Target, the bacterial single-stranded-DNA-specific exonuclease RecJ (possibly a single domain of it): MTRVLTDRDTGDETLALYAPLDVLAWRYEQLEQAGYPVLVALELAENPGVDLHRACEMLGNGASVEDAVRILV

Starting binder, a nanobody (VHH) of 121 residues: QVQLVESGGRLVQTGGSLRLSCAASGDTSRISNMGWFRQAPGKEREFVAAIFLSSGSTYYADSVAGRFTISRDNAKNTVALQMNSLKPEDTAIYYCAALALSESGRLQQYWGQGTQVTVSS

Folding the sequences together gives this model.
């Protein structure tokens, strides 16, 4: 998954190339692997208030995606 | 409810370009992100690209990064997928999708009907 950052003031797009373990990319990959649908996983990964470990653990313990999101957001 | 309508799918030659469009209508104020998925015959539907409508942040599958560009227009209710350097393996039905948060805190994912893209060799 490649993220492109947009400068809000100028509209310029910058390809953010970090070390292989980009935090946002890693958060997304863990959420997707845990069972969150792609657009939901992106939503949670971008939300700094969402604890990644907690989100993944909830699905591992059998919570539905809908219930997990209601609690996490 | 949100309705999504894709347009722009057609036959193009390898190396060609094509622009898909997706218009969202209905209760669009709560849409957080929109994206494109595709499904080739005999394969599972796969993610192509997504954009967050508020921030403009974009995400791409590795197979299309550098060749495809997702964008939103001024109205923020329409997203486009510019597809360059098309290859036969890009042949698929392309689906628009949107994620919205309802008043009750429920996530709702909406899908369009799909538009066929065929890339000939």
């Amino acid at each position: 998954m490649t993220r492109v950052l947009t400068d809000r003031d100028t509209g310029d797009e910058t390809l953010a190339l970090y070390a292989p373990l980009d935090v946002l990319a890693w958060r997304y990959e863990q959420l997707e692997q845990a069972g969150y649908p792609v657009l939901v996983a992106l939503e949670l990964a971008e939300n700094p208030g969402v604890d990644l470990h907690r989100a993944c653990e909830m699905l591992g313990n059998g919570a539905s995606v809908e219930d997990a999101v209601r609690i996490l957001v | 409810q949100v309705q999504l309508v894709e347009s722009g799918g057609r036959l193009v030659q390898t190396g060609g370009s094509l622009r898909l469009s997706c218009a969202a209508s209905g209760d669009t104020s709560r849409i957080s992100n929109m994206g494109w998925f595709r499904q080739a015959p005999g394969k599972e539907r796969e993610f192509v690209a997504a954009i967050f409508l508020s921030s403009g942040s974009t995400y791409y599958a590795d197979s299309v990064a550098g060749r495809f560009t997702i964008s939103r227009d001024n109205a923020k209710n329409t997203v486009a997928l510019q597809m360059n350097s098309l290859k036969p393996e890009d042949t698929a039905i392309y689906y628009c999708a949107a994620l919205a948060l309802s008043e009750s805190g429920r996530l709702q994912q909406y899908w369009g009907q799909g538009t066929q893209v065929t890339v000939s060799s």

Residues are numbered sequentially along each chain, not by an antibody scheme. All structures and binding outcomes were computed, with the outcomes judged from the modelled interfaces, and none was measured.

The site combined the target's N-terminal strand with a helical surface on which hydrophobic V38, L39, V40 and L42 lay beside acidic E43 and E46. In the starting model, binder T58 and Y60 paired backbone to backbone with target V4 and T2, and framework F37 and F47 lay against target V38. CDR1 hydrogen-bonded to target E43, CDR2 covered target L42 and E46, and CDR3 reached target V40, E66 and V69. Each mutant was made from the current lead, initially the starting binder, and compared with it.

## Mutant 1: S54N + S57N

With S54N + S57N in CDR2, predicted affinity increased. Binder position 54 had no stable target contact as either residue. At position 57, serine had hydrogen-bonded to target R3, whereas asparagine bonded to target E46. The longer amide side chain can donate a hydrogen bond to a carboxylate, which offered a plausible explanation, although the swaps were not tested separately here. Both were carried forward in the new lead.

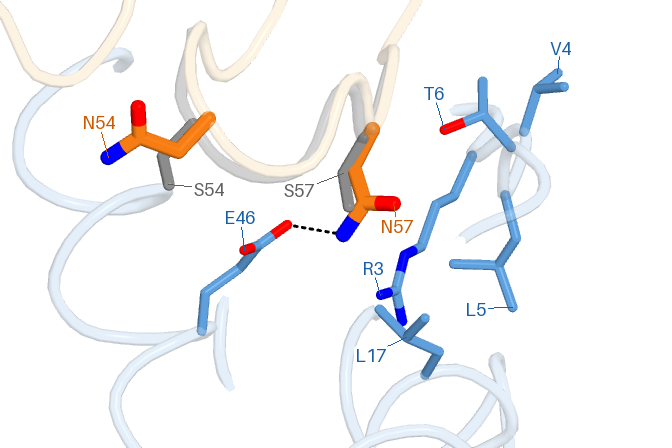
S57N and S54N near target R3, V4 and E46, with old side chains in gray, new ones in orange and target residues in blue. Dashes in these pictures mark polar contacts in a single prediction; only those that persist from model to model count as bonds in the text.

## Mutant 2: T58I

The CDR2 swap T58I was computed to be unfavorable. In the current lead, binder T58 held the backbone of target V4 through both its main chain and its hydroxyl. Isoleucine kept the main-chain pairing but had no hydroxyl to offer. New packing of binder F47 on target L42 and binder N57 on target E46 apparently did not make up for the missing bond, and T58 stayed.

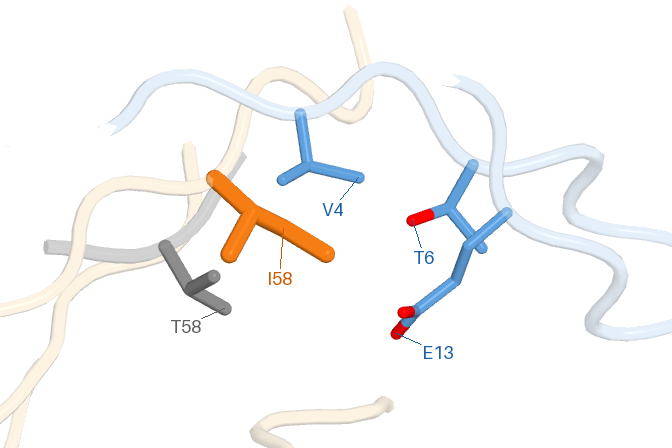
T58I with target V4, T6 and E13.

## Mutant 3: L99F

Predicted affinity decreased sharply with L99F in CDR3. Binder L99 had rested against target L39, V40 and E43, but the phenylalanine mutant could not be placed reliably on the target. Both side chains are hydrophobic, so the likely problem was shape: a rigid ring may not fit where a branched leucine did. The swap was dropped.

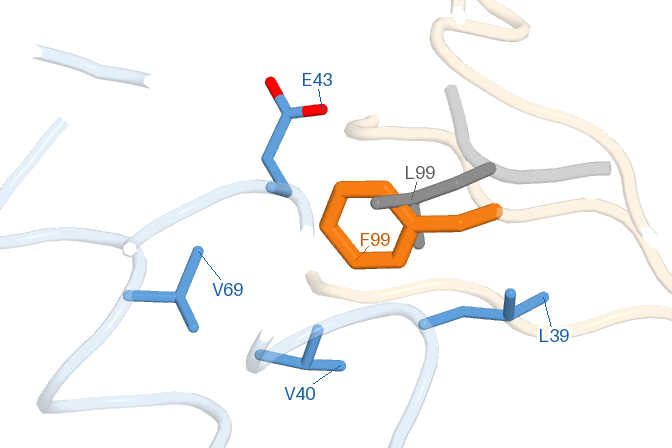
L99F among target L39, V40, E43 and V69.

## Mutant 4: F52L

F52L, in CDR2, increased predicted affinity. The phenylalanine had covered target L42, E43 and E46, while leucine touched only L42 and E46. Binder S55 gained a hydrogen bond to target E46, and binder Y59 lost one to target R3. The smaller side chain may have preserved the useful hydrophobic contact while leaving polar groups more room around the glutamates. This mutant became the current lead.

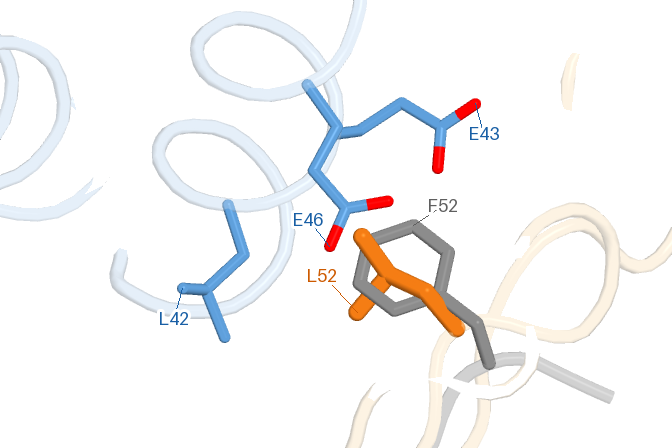
F52L against target L42, E43 and E46.

## Mutant 5: L52F + N57S

The CDR2 pair L52F + N57S was computed to be strongly unfavorable. Phenylalanine again extended to target E43, and the bond from binder S55 to target E46 disappeared. Binder N57 had both bonded to and packed against E46, whereas serine only grazed that residue and target V4. Mutant 4 had already shown the preference for leucine at 52, and the larger change here suggested that N57 also contributed. The lead kept L52 and N57.

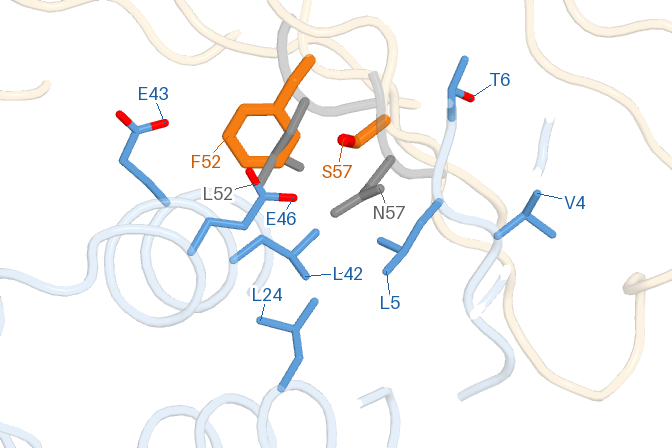
N57S and L52F near target V4, L42, E43 and E46.

## Mutant 6: S32N

S32N in CDR1 left predicted affinity essentially unchanged. Asparagine preserved the hydrogen bond that serine had made to target E43 and added some packing against it. One small polar residue appeared to serve about as well as the other, so the extra contact brought no evident benefit. The swap was not adopted.

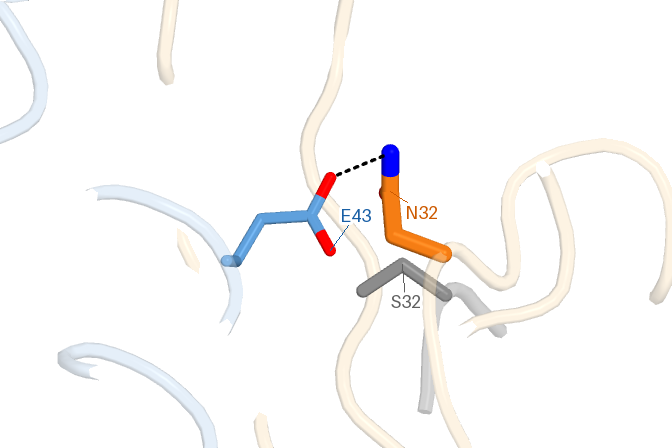
S32N beside target E43.

## Mutant 7: T58K + Y59I

A large decrease in predicted affinity followed T58K + Y59I in CDR2. Lysine formed a salt bridge with target D9, but the main-chain pairing of binder position 58 with target V4 was lost. Binder Y59 had packed against target M1, R3, L42 and E46 and hydrogen-bonded to E46, whereas isoleucine reached only V4 and L42.

Binder S55 also came to touch target Y18, suggesting that the loop had shifted. The new salt bridge seemed a poor exchange for the strand pairing and the aromatic contacts, though the cost could not be divided between the swaps. Neither was retained.

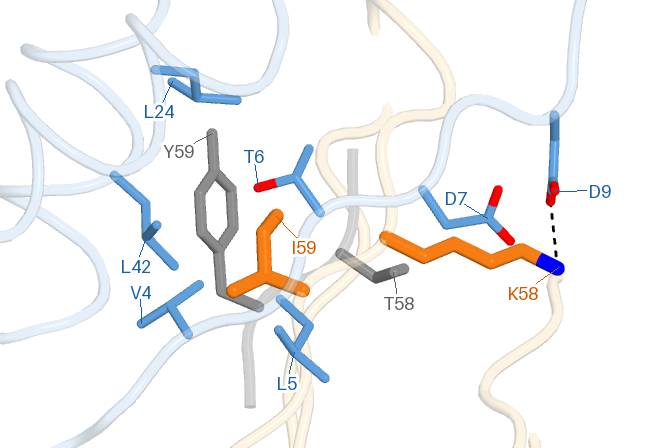
Y59I and T58K near target V4, D9, L24 and L42.

## Mutant 8: N33F

For N33F in CDR1, predicted affinity decreased steeply. Binder N33 had packed against target L39 and hydrogen-bonded to both the L39 backbone and target E43. With phenylalanine, no dependable binding arrangement emerged. The ring can make neither hydrogen bond and was probably too bulky for the space, so N33 remained.

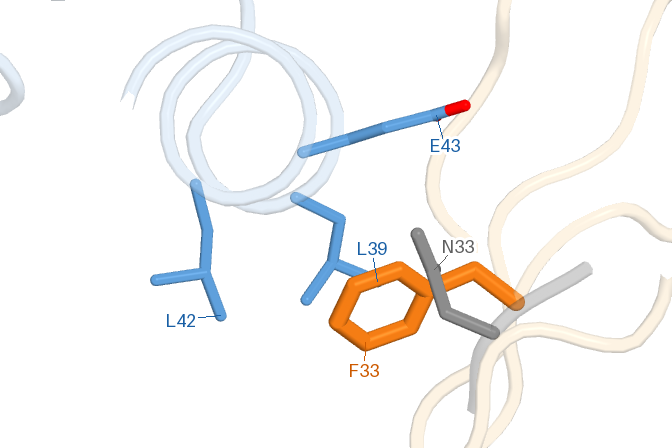
N33F with target L39, L42 and E43.

## Mutant 9: A50L + N57D

Combining A50L + N57D in CDR2 proved highly unfavorable in the computation. Binder A50 had lightly touched target L39 and L42, and binder N57 had bonded to target E46. The mutant's position on the target was too uncertain to assign new contacts. Leucine may have overfilled a narrow gap, and aspartate would have set a negative charge beside E46. Either or both could have been responsible, and both were discarded.

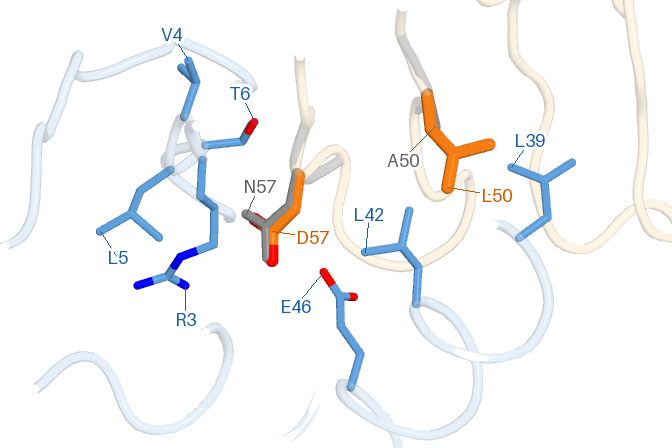
N57D and A50L, laid onto the earlier design's pose, near target L39, L42 and E46.

## Mutant 10: S32V

The CDR1 swap S32V was computed to be favorable. Valine gave up the hydrogen bond to target E43 and packed against that residue instead, while binder L99 lost its own contact with E43. A compact nonpolar group can lie along the carbon portion of a glutamate, and binder N33 still supplied a polar partner for the carboxylate. That division of roles may explain why the serine's bond was dispensable. V32 entered the lead.

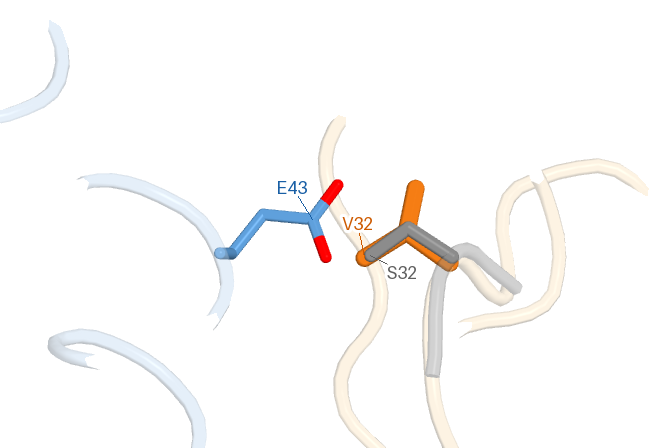
S32V beside target E43.

## Mutant 11: V32I

Predicted affinity decreased when V32I was introduced into CDR1. Isoleucine packed against target E43 as valine had, and binder N33 and L52 now pressed on E43 too. Farther away, binder L101 lost contact with target V73. The added carbon may have crowded the glutamate, although the contacts did not establish a cause. The lead kept valine.

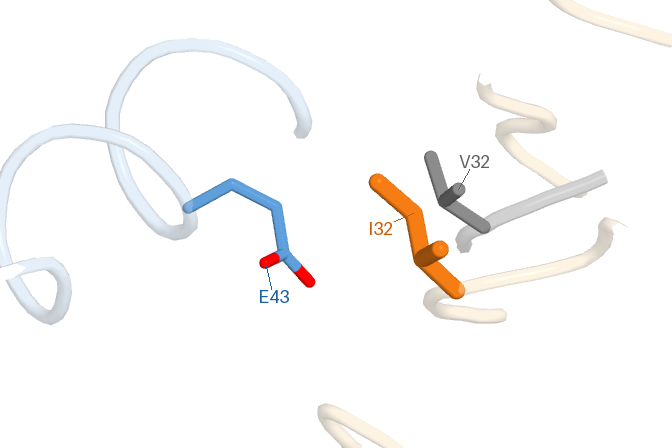
V32I beside target E43.

## Mutant 12: G105A

G105A in CDR3 was computed to be roughly neutral. Glycine had only brushed target V69 and R70, whereas the alanine methyl group packed against target R70 and V73. Binder L101 meanwhile lost its contact with V73, so the mutant may simply have exchanged one peripheral contact for another. G105 stayed in place.

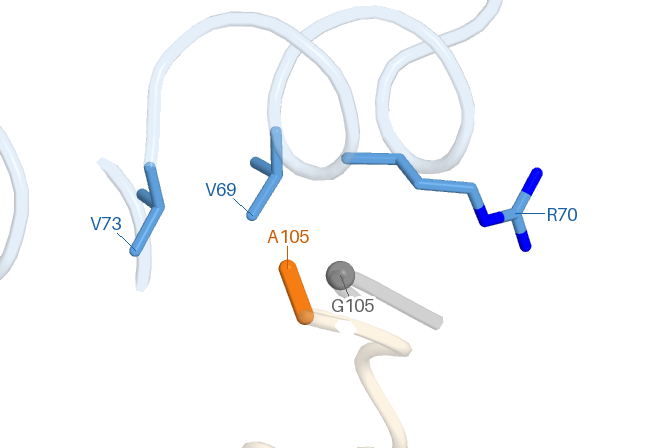
G105A near target V69, R70 and V73.

## Mutant 13: V32H

With V32H in CDR1, predicted affinity decreased. Histidine both packed against and hydrogen-bonded to target E43. The backbone of binder N54 gained a bond to target R8 and binder L99 regained E43, but CDR3 lost the contacts of L101 with target V73 and L107 with target V40.

Across the residues tried at position 32, a hydrogen bond to E43 did not track the outcome. Size and shape offered a better account: valine outperformed small polar serine and asparagine as well as larger isoleucine and histidine. It remained in the lead.

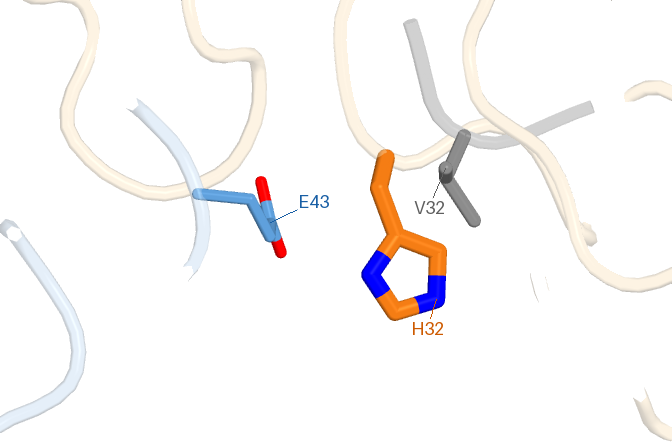
V32H beside target E43.

## Mutant 14: Y59N

Y59N, in CDR2, caused a large decrease in predicted affinity. The tyrosine had bridged target M1 and R3 on one side and L42 and E46 on the other, and without it the modelling settled on no convincing complex. Asparagine can form hydrogen bonds but lacks the reach and broad face of a ring. This single swap suggested that aromatic bulk mattered at position 59, and it was not kept.

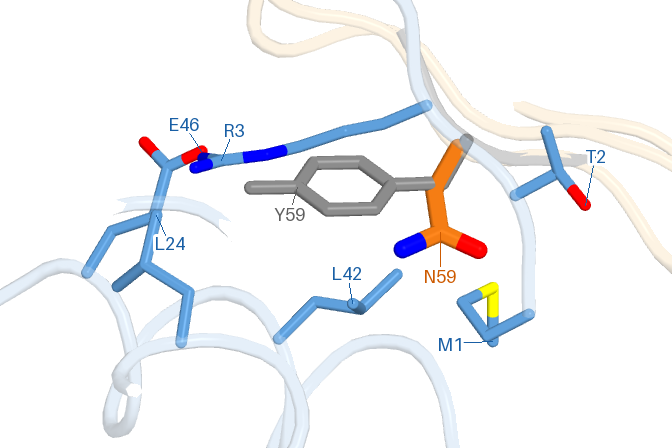
Y59N, laid onto the earlier design's pose, with target M1, R3, L42 and E46.

## Mutant 15: Y59W + L107I

Predicted affinity increased with Y59W + L107I, in CDR2 and CDR3 respectively. Tryptophan retained the tyrosine's packing partners and extended to target L24, A25 and Y28. It also kept a hydrogen bond to target E46, which the indole NH is suited to donate. At binder position 107, isoleucine held on to target V69 but exchanged V40 for E66.

Binder F47 gained contact with target L42, and binder L101 lost target V73, a loss that had now accompanied favorable, neutral and unfavorable mutants alike. The broader aromatic contact was a plausible source of the gain, but neither swap was tested alone. Both passed into the lead.

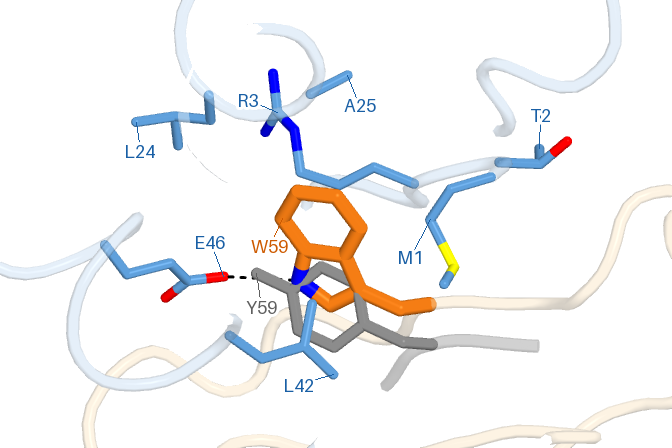
Y59W among target M1, R3, L24, A25, L42 and E46.

## Mutant 16: N33M

The computation found N33M in CDR1 to be strongly unfavorable. The asparagine had bonded to target E43 and the backbone of target L39, and the methionine mutant gave no trustworthy model of the complex. Because flexible methionine fared as poorly as rigid phenylalanine, the position appeared to need the amide's hydrogen bonds, its small size, or both. N33 was retained.

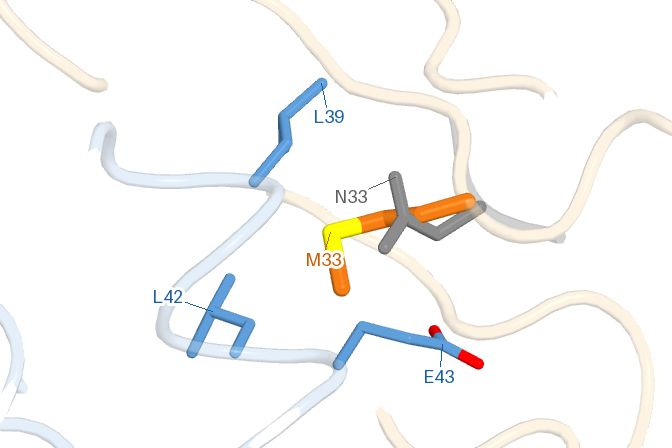
N33M, laid onto the earlier design's pose, with target L39, L42 and E43.

## Mutant 17: L52G

Predicted affinity decreased greatly with L52G in CDR2. Leucine had packed against target L42 and E46, and with glycine the binder had no well-defined placement. Removing the side chain probably left a cavity and loosened the loop. Together with the phenylalanine results, this pointed to an optimum at intermediate size, and L52 stayed.

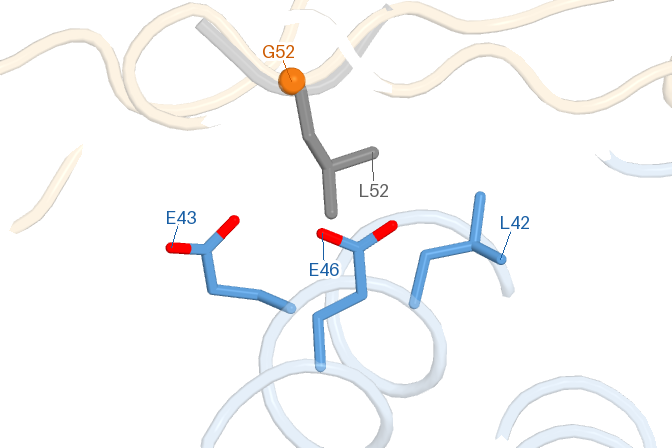
L52G, laid onto the earlier design's pose, with target L42, E43 and E46.

## Final design

Mutant 15 was the best design overall, carrying S32V + F52L + S54N + S57N + Y59W + L107I. Its predicted affinity was much higher than that of the starting binder, and its interface was modelled with confidence.

Final sequence: QVQLVESGGRLVQTGGSLRLSCAASGDTSRIVNMGWFRQAPGKEREFVAAILLNSGNTWYADSVAGRFTISRDNAKNTVALQMNSLKPEDTAIYYCAALALSESGRIQQYWGQGTQVTVSS

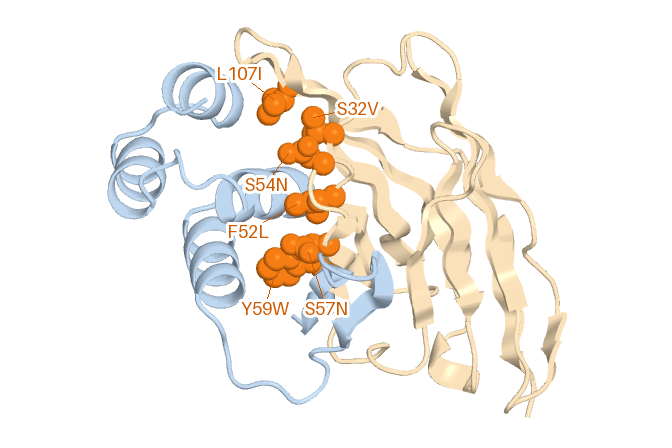
The whole final complex, with the target in pale blue, the binder in pale orange and the side chains that differ from the start as orange spheres.

## What the predictions favored

The predictions favored a binder that paired with the target's N-terminal strand through the backbones of T58 and Y60, with threonine preferred to isoleucine at 58. Beside this pairing, they favored a large aromatic residue at binder position 59 that could span strand and helices and hydrogen-bond to target E46. Neutral donors at binder S55 and N57 also served E46 in the best design.

On the hydrophobic helical surface, leucine was preferred at binder position 52, against target L42, and at 99, against target L39 and V40. Framework F37 and F47 covered target V38 and its neighbors but were never varied. At target E43, the favored combination was asparagine at binder position 33 for hydrogen bonding and compact valine at 32 for packing.

The predictions argued against bulky nonpolar residues at 33, phenylalanine at 52 or 99, side chains larger than valine at 32, glycine at 52 and loss of the ring at 59. Evidence against an acidic residue at 57, leucine at 50 and lysine at 58 came only from paired swaps and was less certain. Throughout, a side chain's fit appeared to matter more to predicted affinity than simply adding contacts.